Tuning an antibody against a YopX domain protein

The binder covers a patch of strands and loops on a YopX domain-containing protein from Acidaminococcus, where aromatic side chains mix with charged and polar ones. All structures and binding effects here are computational predictions; nothing has been measured.

Target: MQQGLYRGFCRKCGVWVEGNLIQGFHGEKYILDNDPDDDYYHGLHPVAPESVGKYSGFDTLGETLYGGDICKDQNGYMGLVLYNKESGTWVWIREDGEIYRLADVFNNLAFYDTLFEESEEGPTSKLIKSLMEKGILEDVTEGGEQ

Starting antibody Fv: VH: DVQLQESGPSLVKPSQTLSLTCSVTGDSITRGLWSWIRKFPGNRLEYMGYVTASGNTGYNPSLKSRISITRDTSKNQYYLDLNSVTTEDTATYYCANGFLEYWGQGTLVTVSA VL: DIVLTQSPATLSVTPGNSVSLSCRASQSVNNALHWYQQKSHESPRLLIKAASDLESGIPSRFSGSGSGTDFTLSINSVETEDFGMYFCQQSLRFKITFGGGTKLEIK

The two are predicted to dock like this:
């Protein structure tokens, strides 16, 4: 069973939620989870649109991997999980600019963090800056998920 | 920079539970993996296990029935419990990040009657 | 479990000479092999990751080579602060094991 198609951050709840993405008429985004103890009616959570990531179909060490996730490999190198529209496949883009098919490397990855509202001096912000300078990654504020 | 510090008792009696705390500064324990390692007399290192960013654990199979790694994210601390200890569990215990780049200073735990 | 066999167990060297330490894995670990130094009463210190990548702040006299099953740590012109224990460690699929160590001591 695929656990949650999307992940997003609920600012009102102060937590990340997983579930089905629901888009409102004016670009609002909600995630419907199935937790009956949730604070919101029927588990429907408003989420920050820029925080939304799609499930990649891969898990590692019991962690589900979504677009926008930062993983370290078994050697400690950091990289970003994204969907590559040109190849039509999920990839892990390492900090040195090397691109790997996620299907080939996911068992060698450990979840580190999720790209969302990090300070400019944090390790994930440094990773994003490096990839933008190399021309590998476009500004996420323009395209959302890449 | 990431800093880790072990704390807990230095003497534990056989059959008791060895309980240690790792206090982390300079990073959040909700990021990446966090590990426990021990060094026996005679300089043998043994990896004990990890806790992941979301709280999942992986344990060395030789310890699986006796080990528990837990955390308190509000204190930025993670913990080791090793049940039913014997004198063979006498070692220096280290906490470290999951890629073993940063280690605590280590704490000697002696198991003795 | 992947067994890492380090040799020699002890290596005596006069400061200024160069040495090589061996680590052999029981099965391929690709480049997921790392080297640590541990001096008496100190924590292990990461020297080399991914077989050959020198950690920041580690002197350039240290170098690593190898892939698969056979790995070497080289120390060019050993200095007195280099004496201590050296461990290899593999991380393939996060199932971490350590070698038995090599003691580097003054001749």
């Amino acid at each position: 069973m695929q656990q949650g198609l999307y992940r997003g951050f609920c600012r009102k709840c102060g937590v990340w939620v997983e579930g089905n993405l629901i888009q409102g008429f004016h670009g609002e985004k909600y995630i419907l989870d199935n937790d009956p103890d949730d604070d919101y009616y029927h588990g429907l959570h408003p989420v920050a649109p820029e925080s939304v990531g799609k499930y990649s179909g891969f898990d590692t060490l019991g962690e589900t991997l979504y677009g926008g996730d930062i993983c370290k490999d078994q050697n400690g190198y950091m990289g970003l999980v994204l969907y590559n529209k040109e190849s039509g496949t999920w990839v892990w883009i390492r900090e040195d600019g090397e691109i790997y098919r996620l299907a080939d490397v996911f068992n060698n990855l450990a979840f580190y963090d999720t790209l969302f509202e990090e300070s400019e001096e944090g390790p994930t912000s440094k990773l994003i800056k490096s990839l933008m300078e190399k021309g590998i990654l476009e500004d996420v504020t323009e395209g959302g998920e890449q | 920079d990431v800093q880790l510090q072990e704390s807990g008792p230095s003497l534990v009696k056989p059959s008791q539970t060895l309980s240690l705390t790792c206090s982390v500064t300079g990073d959040s324990i909700t990021r990446g993996l966090w590990s426990w390692i021990r060094k026996f007399p005679g300089n043998r290192l043994e990896y004990m296990g990890y806790v992941t960013a979301s709280g999942n654990t992986g344990y060395n199979p030789s310890l699986k029935s006796r080990i528990s790694i837990t955390r308190d994210t509000s204190k930025n601390q993670y913990y080791l419990d090793l049940n039913s200890v014997t004198t063979e569990d006498t070692a220096t215990y280290y906490c470290a990040n999951g890629f073993l780049e940063y280690w605590g200073q280590g704490t000697l735990v002696t198991v003795s009657a | 479990d992947i067994v890492l066999t380090q040799s020699p167990a002890t290596l005596s060297v006069t400061p200024g000479n160069s040495v090589s330490l061996s680590c052999r894995a029981s099965q391929s670990v690709n480049n997921a092999l790392h080297w640590y130094q541990q001096k008496s009463h100190e924590s292990p210190r990461l020297l080399i990751k991914a077989a050959s990548d020198l950690e920041s702040g580690i002197p350039s006299r240290f170098s690593g080579s190898g892939s698969g099953t056979d790995f070497t740590l080289s120390i060019n012109s050993v200095e007195t602060e280099d004496f201590g224990m050296y461990f290899c460690q593999q991380s393939l699929r996060f199932k971490i094991t350590f070698g038995g160590g090599t003691k580097l001591e003054i001749k």

H: and L: mark the binder's heavy and light chains, and unprefixed residues belong to the target. Numbering is sequential along each chain. Each variant is built on and compared with the working design, the best so far.

1. What does H:Asn56→Val/L:His34→Ser/L:Ala50→Leu do to binding? H:Asn56 hydrogen-bonds to the Gly62 backbone, L:His34 rests on Asn75, and L:Ala50 meets Asn75 and Tyr77. Result: predicted binding falls sharply. No reliable pose emerges, so the cause is unclear, though leucine may crowd a spot that suits alanine.

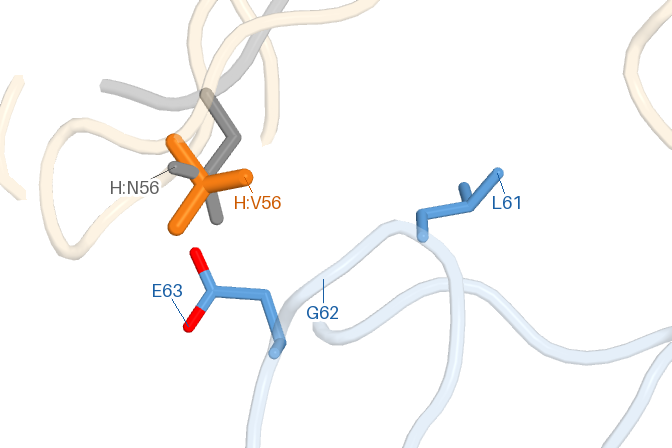
H:Asn56→Val near Gly62 and Glu63, with the old side chain gray, the new one orange and target residues blue. Only one of the repeated predictions is pictured each time, with dashes for its possible hydrogen bonds; a bond that most other predictions lack is treated as absent in the text.

2. Would I regret ordering H:Gly32→Ile/H:Tyr50→Lys/H:Thr52→Ser/H:Phe99→Tyr? H:Gly32 shares a backbone hydrogen bond with Tyr112, H:Tyr50 touches Leu61, H:Thr52 bonds to Glu63, and H:Phe99 contacts Lys72 and Gly76. Result: probably, as predicted binding is far worse. The antibody docks differently, with H:Ile32 against Asp35 and H:Tyr99 at Val15 and Asp33. The original fit apparently cannot absorb all four changes.

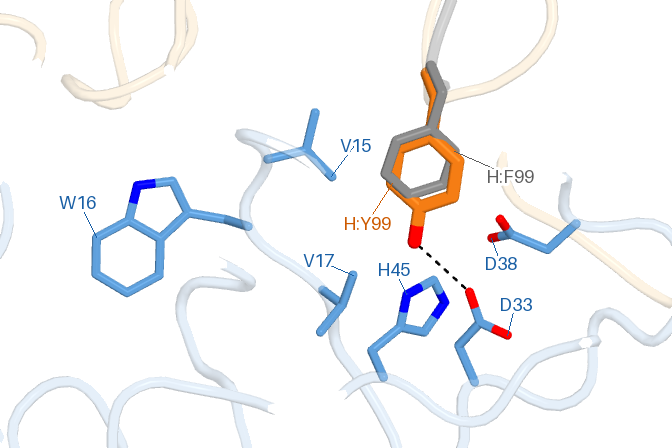
H:Phe99→Tyr, overlaid near Val15 and Asp33.

3. Is H:Ser54→Tyr/H:Gly98→Arg/L:Arg93→Leu an improvement? H:Ser54 hydrogen-bonds to Glu63, H:Gly98 has no stable contact, and L:Arg93 touches Asn107 and bonds to Gln74 through its backbone. Result: no, it is a predicted step backward. In a shifted pose, H:Tyr54 bonds to Arg7 and Asp69, H:Arg98 pairs with Glu63, and L:Leu93 only grazes the target. Lost contacts with Tyr112 and Leu61 may outweigh the gains.

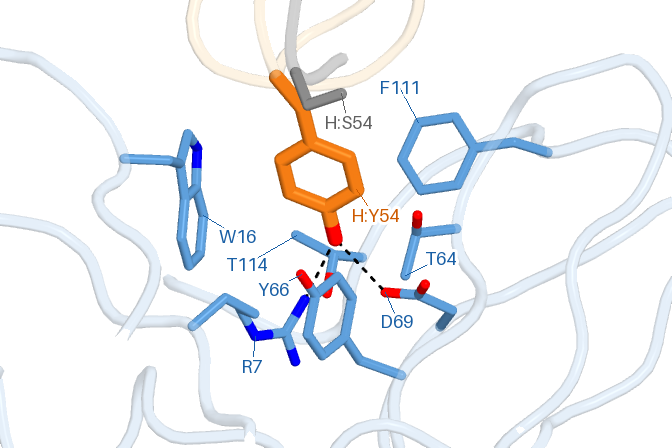
H:Ser54→Tyr, overlaid among Arg7, Trp16, Asp69 and Phe111.

4. What happens if I introduce H:Arg31→Met/H:Phe99→Val/L:Lys49→Arg/L:Ser91→Asn? H:Arg31 forms a salt bridge with Asp113, H:Phe99 contacts Lys72 and Gly76, L:Lys49 leans on Tyr77, and L:Ser91 bonds to the Gln74 backbone. Result: predicted binding stays about level. The salt bridge and the Lys72 contact go, but L:Asn91 keeps its bond and L:Arg49 adds one to the Asn75 backbone, perhaps balancing the losses.

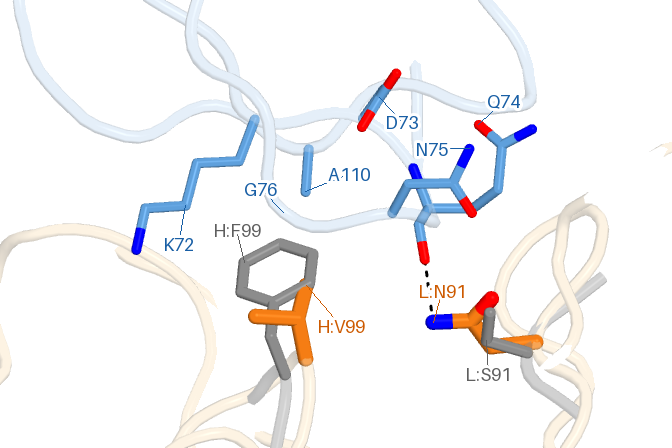
H:Phe99→Val and L:Ser91→Asn beside Lys72, Gln74 and Gly76.

5. How does H:Gly32→Met/L:Phe94→Pro affect binding? H:Gly32 makes the backbone bond to Tyr112, while L:Phe94 nestles among Leu61, Asp73, Gln74, Asn108, Leu109 and Ala110. Result: predicted binding decreases greatly. There is no trustworthy pose. Proline probably cannot fill the ring's place, and both bulky replacements of H:Gly32 have now appeared in poor variants.

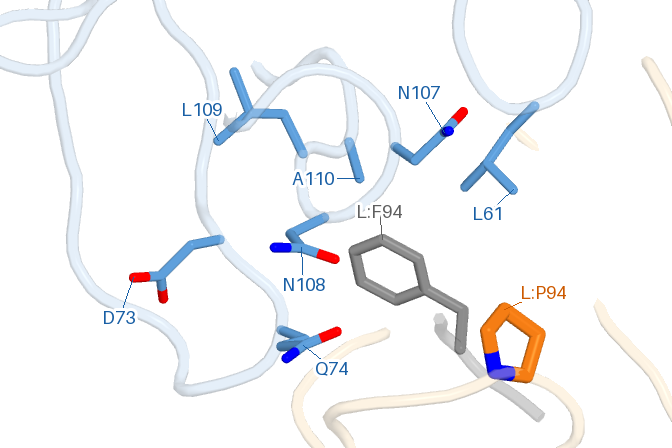
L:Phe94→Pro, overlaid near Leu61, Gln74 and Leu109.

6. Is H:Asp27→Ala/H:Thr30→Ile/H:Ala53→Ser/L:Arg93→Leu an order I'd regret? H:Asp27 and H:Thr30 brush Tyr112, H:Ala53 sits on Phe111, and L:Arg93 contacts Gln74 and Asn107. Result: no, predicted binding improves, and this becomes the working design. H:Ser53 keeps the Phe111 contact and adds a hydrogen bond to its backbone, while L:Leu93's backbone bonds to Asn108. H:Ala27 and H:Ile30 contribute little directly, and H:Gly32 loses its bond. The serine hydroxyl may help, but no mutation is isolated.

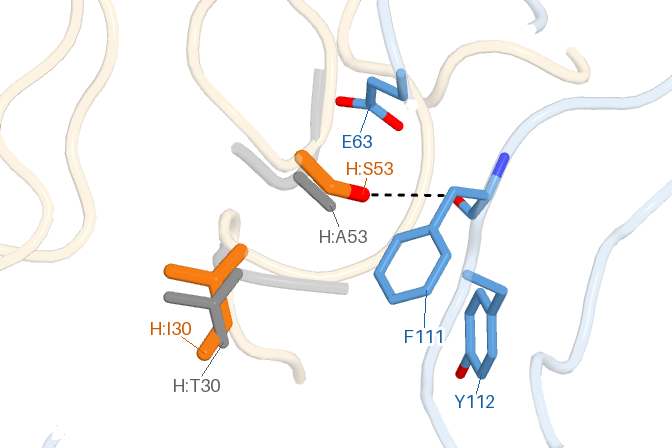
H:Ala53→Ser and H:Thr30→Ile near Phe111 and Tyr112.

7. Does H:Arg31→Tyr/H:Thr52→Val/L:Leu93→Tyr/L:Phe94→Tyr beat the working design? H:Arg31 pairs with Asp113, H:Thr52 bonds to Glu63, L:Leu93 meets Asn107 and Asn108, and L:Phe94 occupies its niche by Leu61. Result: no, it is a large predicted setback. No convincing complex forms. Two polar interactions are removed and three tyrosines need room, and either could be responsible.

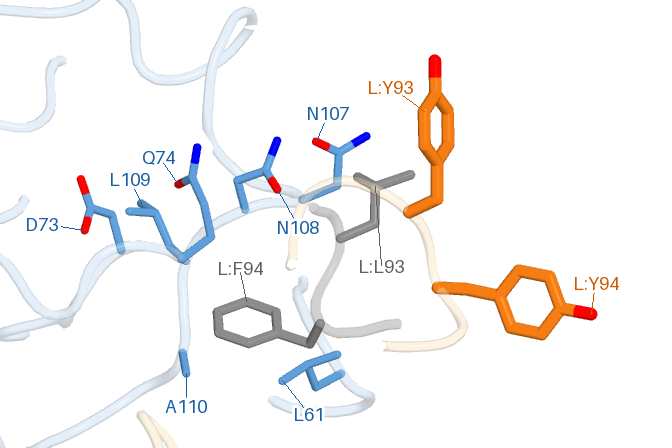
L:Phe94→Tyr and L:Leu93→Tyr, overlaid near Leu61, Gln74 and Asn108.

8. Suppose I make H:Leu33→Ala/H:Ser54→Tyr/H:Gly98→Arg: what happens to binding? H:Leu33 lies against Leu61 and Ala110, H:Ser54 bonds to Glu63, and H:Gly98 has no lasting partner. Result: predicted binding increases, and all three are carried forward. The pose shifts. H:Tyr54 packs against Trp16 and Phe111 and bonds to Arg7, Asp69 and Thr114, suiting an aromatic ring with a polar tip. H:Arg98 pairs with Glu63 and bonds to the Phe111 backbone, while H:Ile30 reaches Phe9 and Phe116. The same tyrosine and arginine lost ground in variant 3, so context matters: the small H:Ala33, now barely in contact, may make room, or the heavy-chain mutations from variant 6 may help.

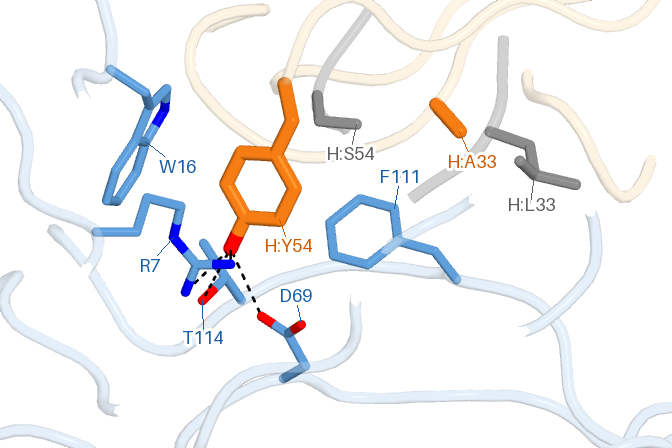
H:Ser54→Tyr and H:Leu33→Ala, overlaid with Arg7, Trp16, Asp69 and Phe111.

9. What is the impact of H:Arg31→Leu/H:Arg98→His/H:Phe99→Gln/H:Glu101→Leu? H:Arg31, H:Arg98 and H:Glu101 form salt bridges with Asp113, Glu63 and Lys72 respectively, and H:Phe99 packs on Lys72 and Ala110 through Tyr112. Result: predicted binding drops steeply. The pose is unresolved, plausibly because three charge pairs are given up at once.

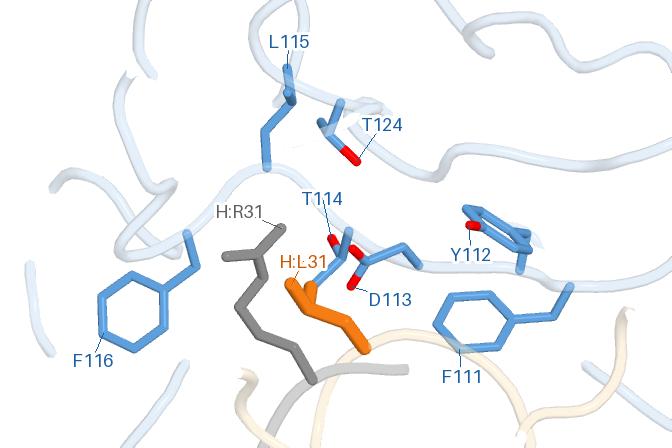
H:Arg31→Leu, overlaid near Asp113 and Phe116.

10. Would I regret H:Arg31→Ser/L:Asp53→Thr/L:Leu92→Lys? Besides pairing with Asp113, H:Arg31 bonds to the backbones of Thr114, Phe116 and Glu117. L:Asp53 bonds to Tyr77, and L:Leu92 skims Gln74. Result: probably, since predicted binding gets worse. The light-chain contacts largely survive, but H:Ser31 keeps only a hydrogen bond to Asp113. Arginine's reach and charge seem to matter more in this pose than in variant 4's.

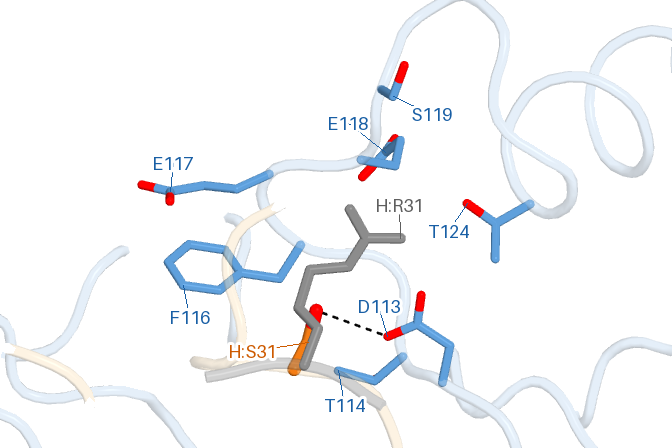
H:Arg31→Ser beside Asp113, Phe116 and Glu117.

11. Is H:Arg98→Leu/L:Leu92→Phe an improvement? H:Arg98 links Glu63 and the Phe111 backbone, while L:Leu92 hardly meets Gln74. Result: no, the prediction is a step back. L:Phe92 finds Asn108, but H:Leu98 only brushes Leu61 and Ala110, and the pose slides, taking H:Ile30 off Phe9 and Phe116. Leucine can make neither of arginine's polar links, the likely cause.

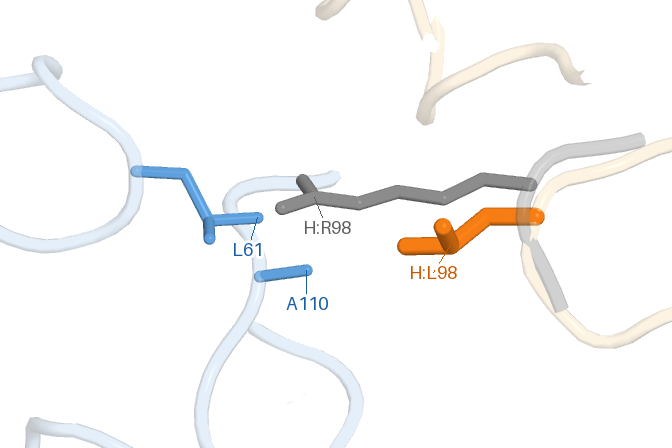
H:Arg98→Leu, overlaid near Leu61 and Ala110.

12. What if I introduce H:Glu101→Asp/L:Leu93→Ile? H:Glu101 pairs with Lys72 and bonds to Tyr112, and L:Leu93's backbone bonds to Gln74. Result: predicted binding decreases dramatically. No dependable pose explains it. Aspartate may be too short to reach its partners, or isoleucine's branch near the backbone may disturb the loop.

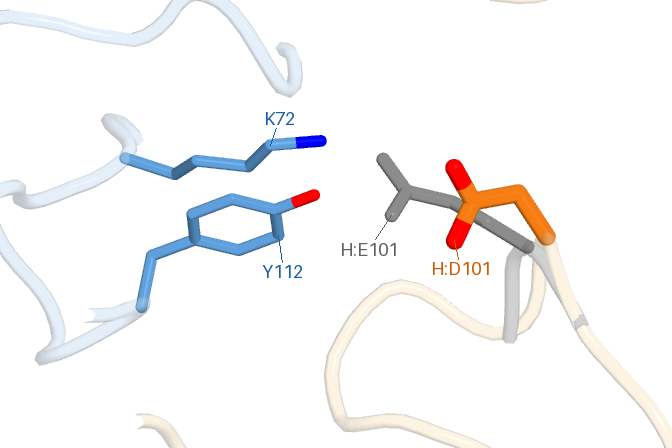
H:Glu101→Asp, overlaid near Lys72 and Tyr112.

13. How does H:Asn56→Leu/L:Leu92→Phe change binding? H:Asn56 rests against Glu63, and L:Leu92 grazes Gln74. Result: predicted binding is essentially unaffected. H:Leu56 retains the Glu63 contact and L:Phe92 settles on Gln74, with small losses elsewhere. That tolerance points further toward H:Arg98→Leu as variant 11's problem.

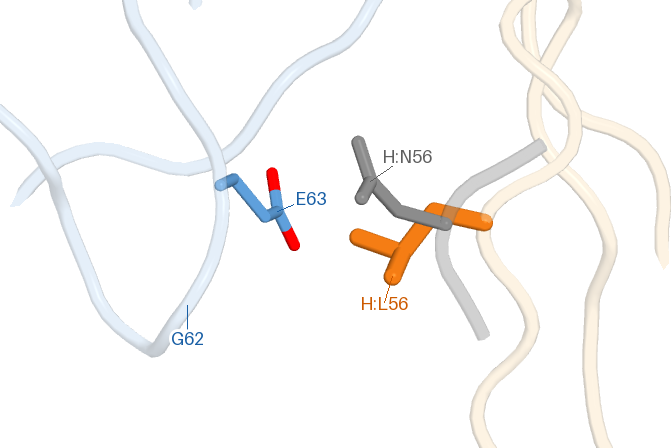
H:Asn56→Leu beside Gly62 and Glu63.

14. Is L:Asn31→His/L:Leu92→Gln something I'd regret ordering? The existing residues only just reach Asn75 and Gln74 respectively. Result: not really, as predicted binding is about unchanged. The replacements touch just as lightly, suggesting that these rim positions carry little load.

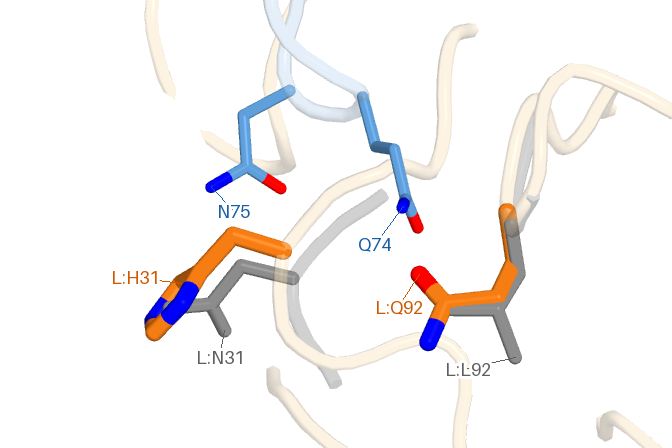
L:Asn31→His and L:Leu92→Gln near Gln74 and Asn75.

15. Does H:Ala27→Asp/H:Ser53→Ala/H:Arg98→Gly/L:Asn31→Asp improve on the working design? H:Ala27 makes no stable contact, H:Ser53 skims Trp16 and Phe111, H:Arg98 holds Glu63 and Phe111, and L:Asn31 brushes Asn75. Result: no, predicted binding is far weaker. L:Asp31 bonds to Asn75 and some starting contacts return, but H:Gly98 holds nothing and H:Ile30 leaves its aromatic partners. As in variant 11, this suggests H:Arg98 secures the pose.

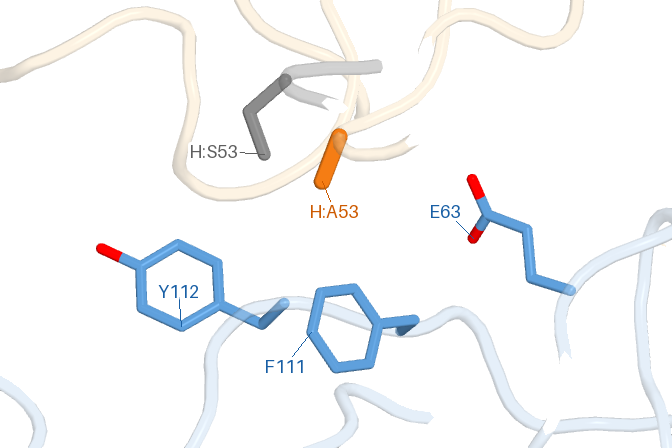
H:Ser53→Ala, overlaid near Glu63, Phe111 and Tyr112.

16. If I make H:Ile30→Leu/L:Leu93→Ala, what happens to binding? H:Ile30 packs against Phe9 and Phe116, with a backbone bond to Trp16. L:Leu93's backbone bonds to Gln74. Result: predicted binding falls a long way. No credible pose remains. Isoleucine's shape may matter, but changes to L:Leu93 also accompany the losses in variants 7 and 12.

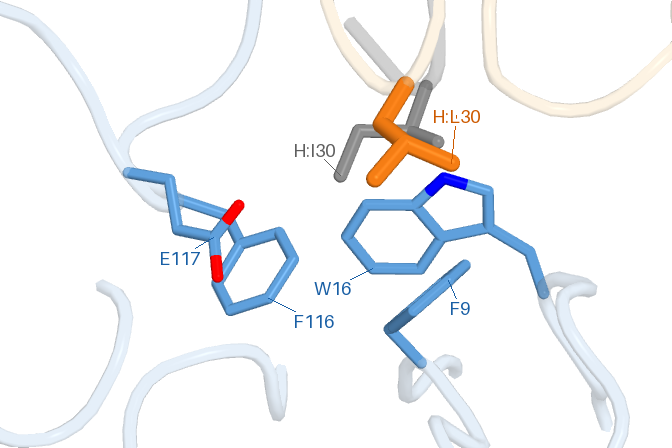
H:Ile30→Leu near Phe9, Trp16 and Phe116.

17. What does H:Gly58→Asp/L:Asn30→Glu do to binding? Neither existing residue has a steady hold on the target. Result: predicted binding increases, and both mutations are kept. The new acids make no stable contact either, although H:Tyr54 picks up Tyr66. The contacts do not really explain this gain.

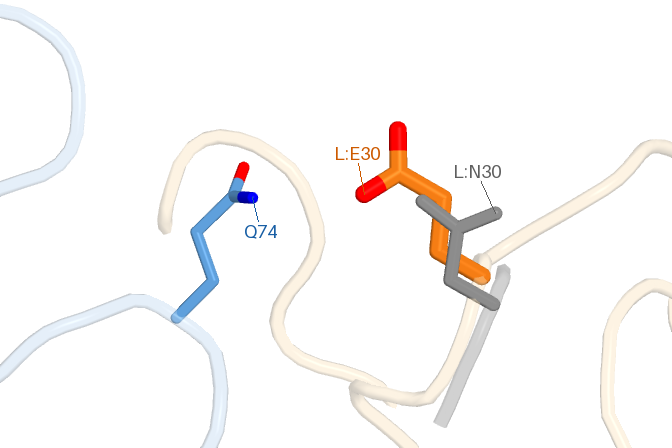
L:Asn30→Glu near Gln74.

The best design is variant 17, which also carries the mutations from variants 6 and 8. Its modelled interface is confident, and its predicted binding is far better than that of the start.

Final antibody Fv: VH: DVQLQESGPSLVKPSQTLSLTCSVTGASIIRGAWSWIRKFPGNRLEYMGYVTSYGNTDYNPSLKSRISITRDTSKNQYYLDLNSVTTEDTATYYCANRFLEYWGQGTLVTVSA VL: DIVLTQSPATLSVTPGNSVSLSCRASQSVENALHWYQQKSHESPRLLIKAASDLESGIPSRFSGSGSGTDFTLSINSVETEDFGMYFCQQSLLFKITFGGGTKLEIK

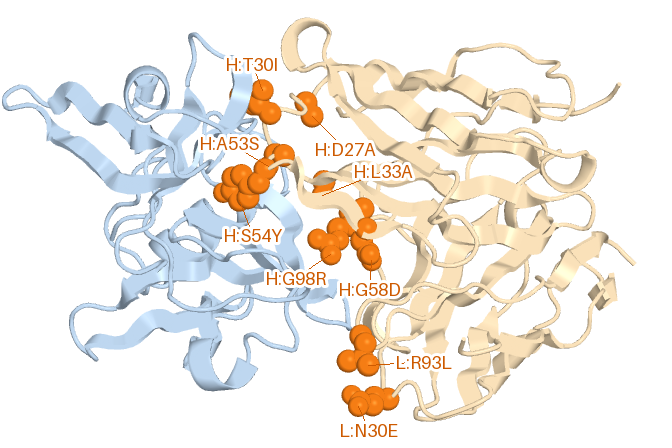
The final complex, with the target pale blue, the binder pale orange and side chains that differ from the start as orange spheres.

So what does this target want? The predictions favor long, complementary charges: H:Arg31 for Asp113, H:Arg98 for Glu63 and H:Glu101 for Lys72. They favor tyrosine at H:54, packing on Trp16 and Phe111 while bonding to Arg7 and Asp69, in the company of a small H:Ala33. Hydrophobic packing comes from H:Ile30 on Phe9 and Phe116, H:Phe99 around Ala110 to Tyr112, and L:Phe94 by Leu61 and Leu109. The light chain also holds Gln74, Asn75 and Tyr77, using small or polar residues and the backbone of L:Leu93.

H:56, L:31 and L:92 appear to tolerate some variety. The predictions argue against bulk at H:32, against shortening or neutralizing the salt-bridging residues in the final pose, and against even similar-looking swaps at H:30, L:93 and L:94. Since every variant combines mutations, these preferences remain inferences.